Design review of a minibinder against a Myroides 3'-5' exonuclease

The starting design was a 67-residue minibinder with three helices, set against a 3'-5' exonuclease from Myroides, or possibly one domain of it.

Starting design: DEDEDEDEDEDELEAKAPEYAAVMPELDAEIAEAKASPNGPEEVARLESRPLYRKFWRWLRNFMSLR

Target: MNSFVALDFETANQHRSSVCSIGLVFVENRQIVDKYYELIKPTPNFYSYWNTKVHGLTERDTARAEEFPEIWDYLRMRIKDLPLVAHNSAFDQSCLKAVLASYNLPIHQNPFYCTFRKSKQVFPTLPNHKLNTVSEYLGFTLDNHHHALADAEACAHIALHVF

The binder's first and third helices gathered around target W50, while its second met target Y49 and K53. Its final residues reached target F116 and L131 and an acidic site at target D8 and E10. All structures and outcomes here are computed predictions, unverified by experiment. Mutations always refer to the binder, and each candidate was compared with its parent, the best design up to that point.

M64E/S65D produced tighter predicted binding. Binder D65 kept the serine's contact with target K130, reached H145 and hydrogen-bonded to H146, a plausible source of the gain. Binder E64 still touched target V54, though it brought a like charge near target E10. This candidate became the parent.

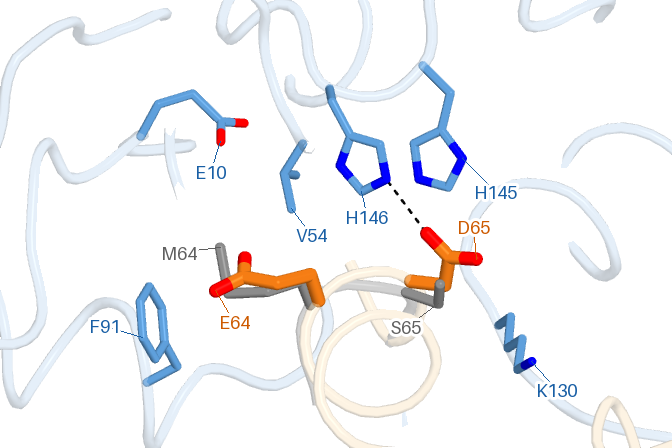
S65D and M64E near target E10, V54, K130, H145 and H146, with old side chains in gray, new ones in orange and target residues in blue. Here and below, any dashes link polar atoms that lie close in one sampled model; only those that persist from model to model count as bonds in the text.

When it came to D28F/R67Y, predicted binding got far worse, and no reliable pose emerged. Binder D28 had hydrogen-bonded to target S48 and the Y49 backbone, and binder R67 had formed salt bridges with target D8 and E10. Uncharged aromatic rings were probably poor substitutes at these polar sites.

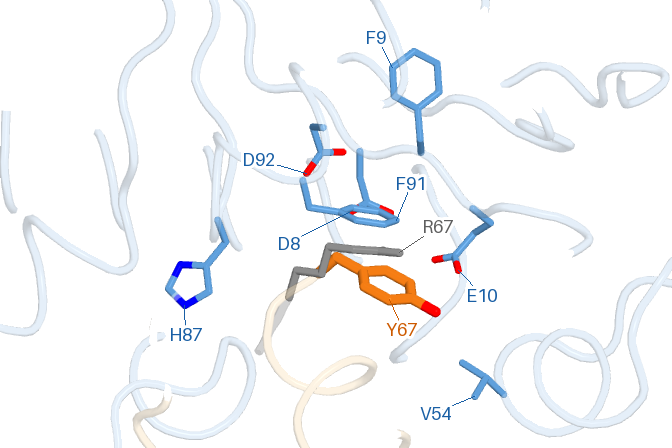
R67Y beside target D8, F9, E10, H87 and F91.

Following E14D/F56R/F63M, predicted binding fell sharply, again without a dependable pose. Binder E14 had paired with target R16, while binder F56 and F63 had rested against target W50 and F91 respectively. Putting a charge into the hydrophobic cluster around that tryptophan may have been the costliest change.

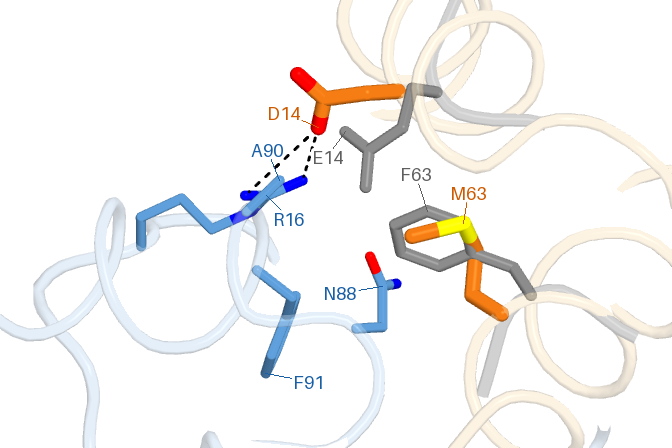
F63M and E14D near target R16, N88 and F91.

D7N/E64R gave weaker predicted binding. Binder position 7 had no lasting contact before or after, and binder R64 turned the like-charge pairing with target E10 into a salt bridge. However, binder N62, D65 and R67 lost contacts with target K130, H145 and H87 respectively, so the local charge match may have unsettled its neighbors.

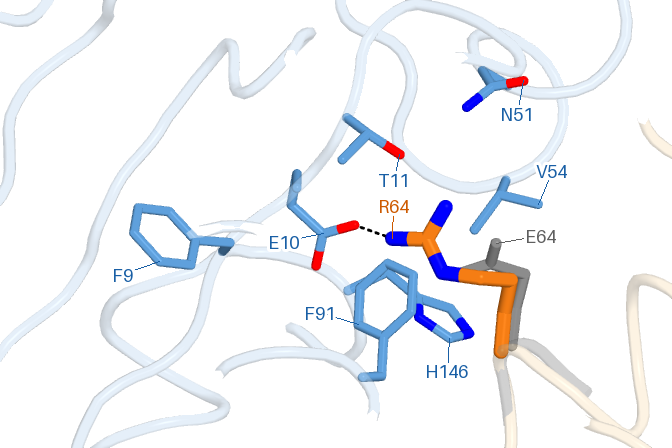
E64R near target E10, V54 and H146.

With E10A/N62H/F63L, predicted binding stayed about where it was, and the parent was kept. Binder A10 retained target F116 but left R117, binder H62 gave up the hydrogen bond to target K130, and binder L63 only grazed target F91. Binder R67 traded its salt bridge with target E10 for one with D92. The lost contacts were apparently dispensable or offset.

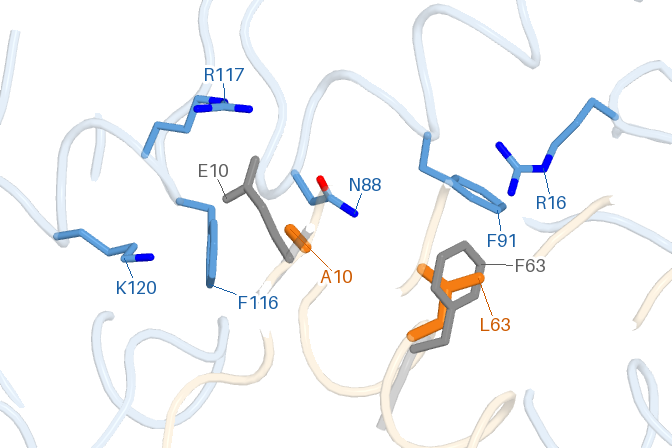
E10A and F63L near target R16, F91, F116 and R117.

Following L60Y/D65Q/L66W, predicted binding was greatly reduced. Binder Y60 added a hydrogen bond to target N51, but binder Q65 left target H145 and H146, bonding to K130 instead. Binder W66 lost the leucine's backbone hydrogen bonds to target H87 and L131, suggesting that the bulky ring displaced the main chain.

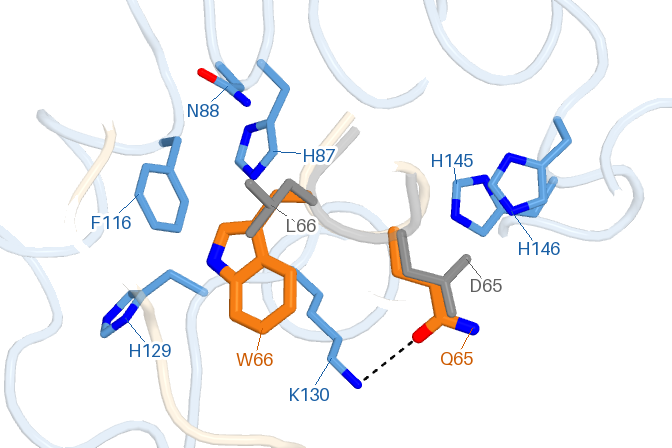
L66W and D65Q near target H87, F116, K130, H145 and H146.

What E8L/A21T/M24Q produced was stronger predicted binding. Binder Q24 gave up the methionine's contact with target W50, stayed against Q14 and hydrogen-bonded to S48 and N51. An amide able to both donate and accept probably suited this polar rim. Binder T21 only brushed target Q14, and binder position 8 remained without a steady partner. All three mutations were carried forward.

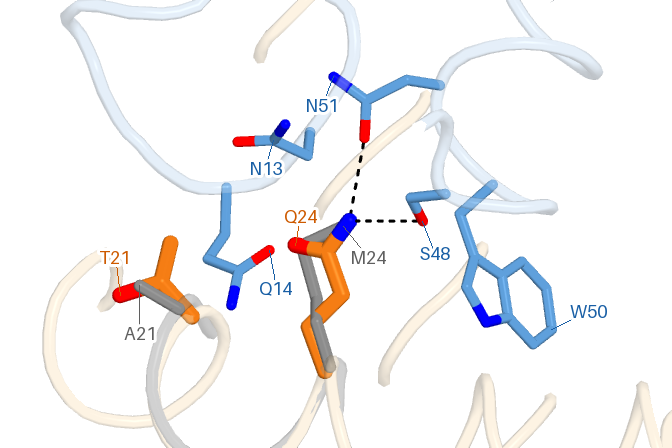
M24Q and A21T near target Q14, S48, W50 and N51.

For D28E/V44I/F63L, predicted binding got much worse. Binder E28 still bonded to target S48 but no longer to the Y49 backbone, and binder Q24 lost its hydrogen bonds, so the extra methylene may have disrupted the rim network. Binder I44, like the valine, scarcely met target Y49. Binder L63 lost target F91, although that mutation had earlier appeared in a neutral candidate.

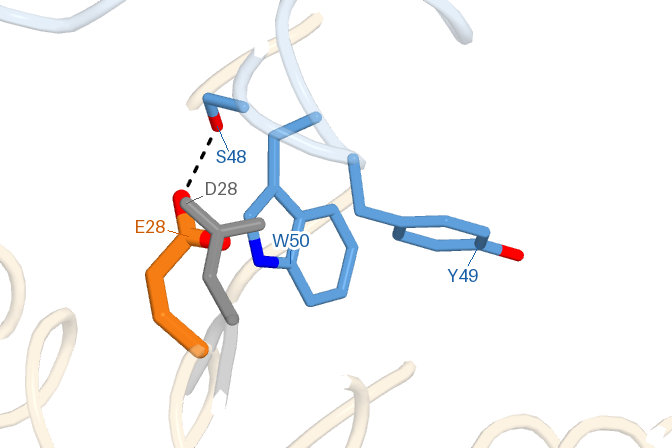
D28E beside target S48, Y49 and W50.

Following I31M/F63E/L66V, predicted binding dropped steeply. Binder M31 added target W50 to its Y49 contact, binder E63 gained a salt bridge with target R16 while still touching F91, and binder V66 kept target F116 and the L131 backbone bond. Binder E48 slipped off the ring of target Y49, but the contacts did not explain so large a loss.

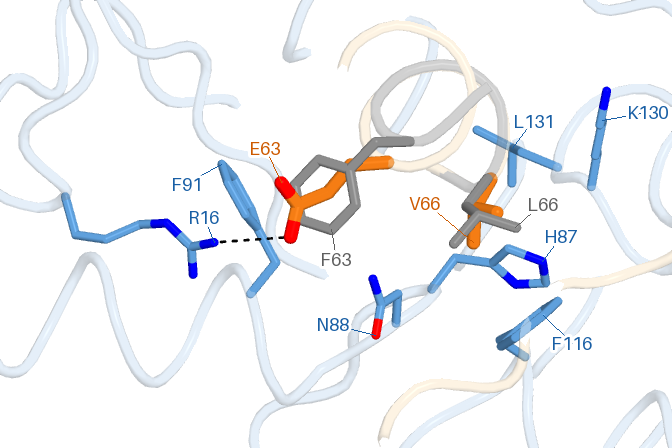
L66V and F63E near target R16, F91, F116 and L131.

F56E/E64Q/L66W produced far weaker predicted binding and no trustworthy pose. It put a charge where binder F56 had met target W50, neutralized binder E64 beside target E10, and enlarged binder L66 against target F116. The changes at 56 and 66 both echoed earlier losses, making them the likelier causes.

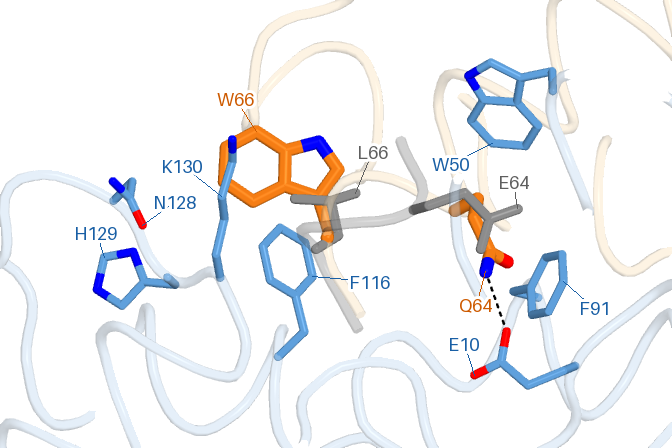
L66W and E64Q near target E10, F116 and K130.

When it came to D7P/E10T/I31V, predicted binding hardly moved, and the parent stayed. Binder position 7 still had no regular partner, binder T10 kept target F116, and binder V31 kept target Y49. Smaller side chains seemed sufficient for those contacts.

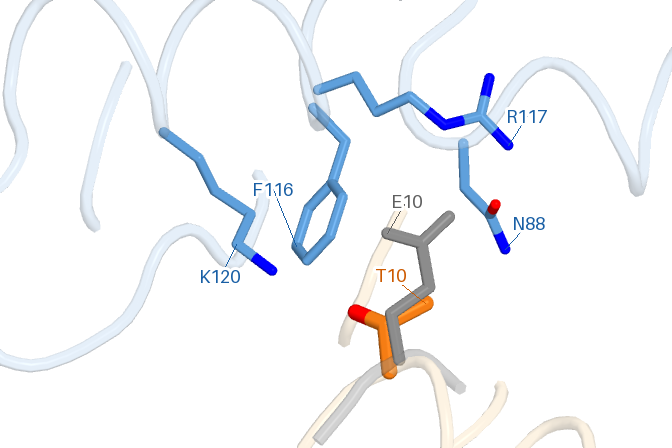
E10T near target F116, R117 and K120.

Following E14I/Y53V/L60F, predicted binding was enhanced. Binder I14 met target F116, where the parent's glutamate had held no steady contact, and binder V53 preserved the tyrosine's contact with target W50. Binder F60 extended the leucine's coverage of target W50 and V54 to N51. Fuller hydrophobic packing probably helped, as may a new hydrogen bond from binder E10 to the target K130 backbone. Binder R67 lost its salt bridge with target E10. This candidate became the parent.

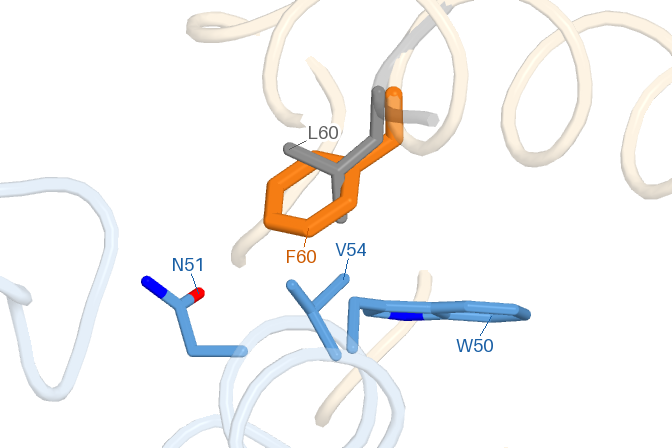
L60F beside target W50, N51 and V54.

T21Y/D28R/L66H gave much weaker predicted binding. Binder Y21 stayed against target Q14, but binder R28 abandoned target S48 and Y49 for F46. Binder H66 lost target N88 and the L131 backbone bond, which passed to binder D65. That shift suggested the binder's tail had slid out of register.

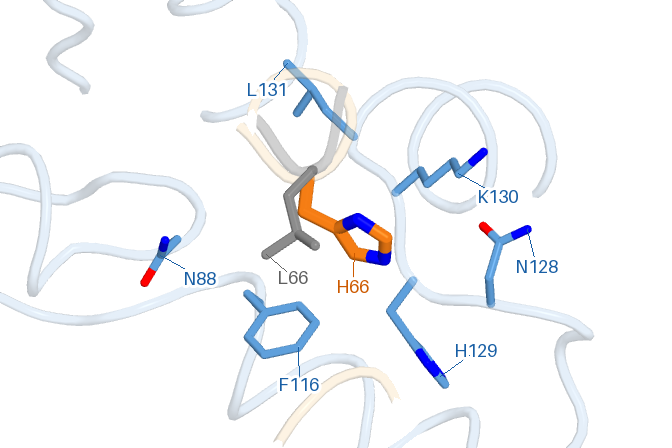
L66H near target N88, F116, K130 and L131.

With L27A/F60H/D65W, predicted binding got far worse. Binder A27 still touched target W50, but binder H60 lost target N51 and V54, and binder W65 lay against target H146 without the aspartate's hydrogen bond. Binder K35 and E48 also let go of target Y49, so thinner packing around the tryptophan may have loosened the adjoining surface.

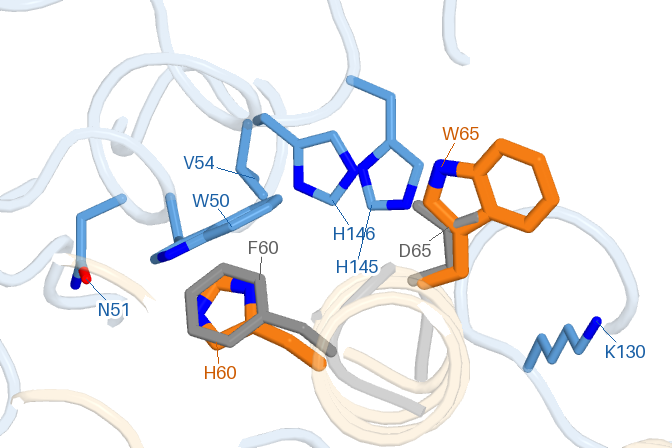
D65W and F60H near target W50, N51, V54 and H146.

Following D28T/L66Q, predicted binding was reduced. Binder T28 hydrogen-bonded to target S48 and W50 but missed the Y49 backbone. Binder Q66 kept target F116 and the L131 backbone bond while losing N88. Retaining part of each site's interactions may have limited the damage.

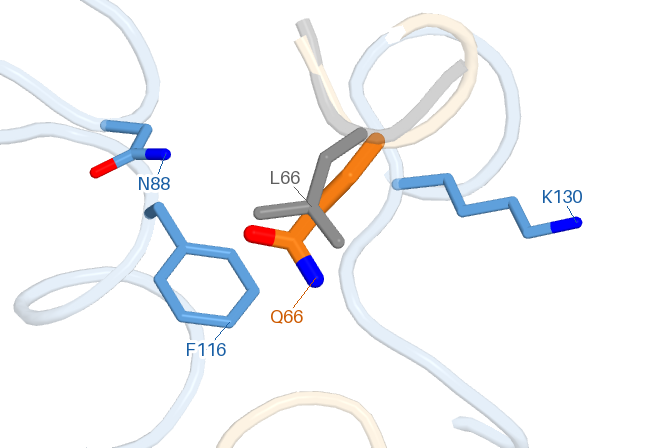
L66Q near target N88, F116 and K130.

What D11E/F60E/L66M produced was weaker predicted binding. Binder E11 preserved the salt bridge with target K120, and binder M66 kept target F116 and L131 but lost N88. Binder E60 left target W50 and barely reached N51 and V54, probably because a carboxylate suited this largely nonpolar patch poorly.

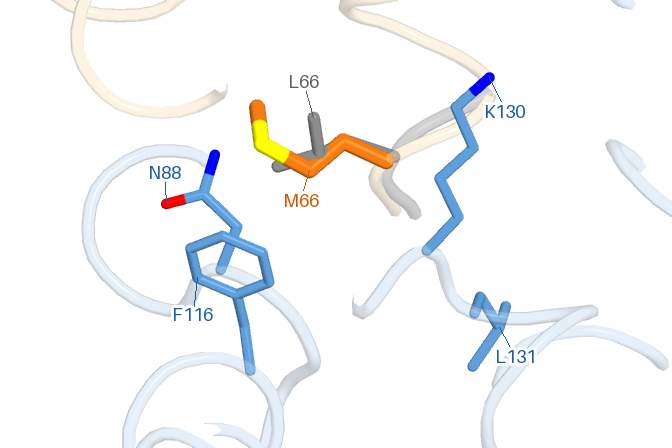
L66M near target N88, F116 and L131.

For L27I/W57L/R67S, predicted binding fell a long way. Binder I27 and L57 both touched target W50, but the latter lost the tryptophan's reach to target K53 and V54. Binder S67 kept only target H87, giving up the D8 salt bridge, the F91 contact and the hydrogen bonds to F9 and H145. Shrinking two large side chains likely weakened both regions.

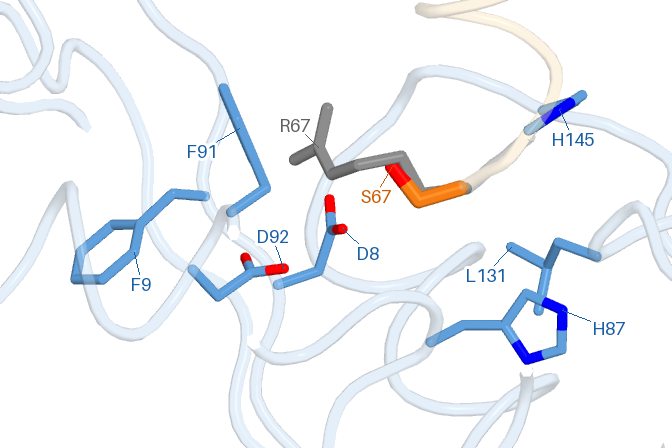
R67S near target D8, F9, H87, F91 and H145.

The best design overall was the E14I/Y53V/L60F candidate, which also carried E8L/A21T/M24Q and M64E/S65D. Its interface was modelled with confidence, and its predicted binding was far better than that of the start.

Final design: DEDEDEDLDEDELIAKAPEYTAVQPELDAEIAEAKASPNGPEEVARLESRPLVRKFWRWFRNFEDLR

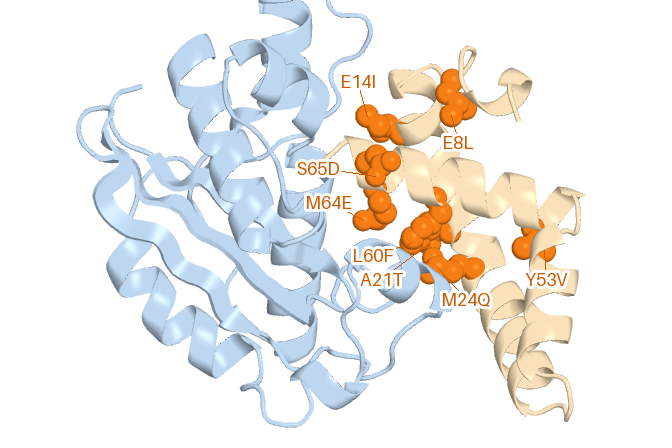
The final complex, with the target in pale blue, the binder in pale orange and side chains that differ from the start as orange spheres.

No mutation was tested alone, so preferences at single positions remain inferences. The predictions favored a hydrophobic cluster around target W50 and V54, built from binder L27, I31, F56, W57 and F60, with valine sufficient at 53. Along the rim they favored glutamine at binder 24 for target S48 and N51, and aspartate at binder 28, the only residue tried there that was seen to bond to the target Y49 backbone.

At the tail, they favored aspartate at binder 65 for target H146, leucine at binder 66 against target F116 with its backbone bonded to L131, and arginine at binder 67 reaching target D8. Binder 7, 10 and 62 appeared more tolerant. They disfavored charges at binder 56 or 60, and every candidate that replaced binder D28, L66 or R67 fared worse. New salt bridges from binder 63 or 64 were not enough to improve predicted binding.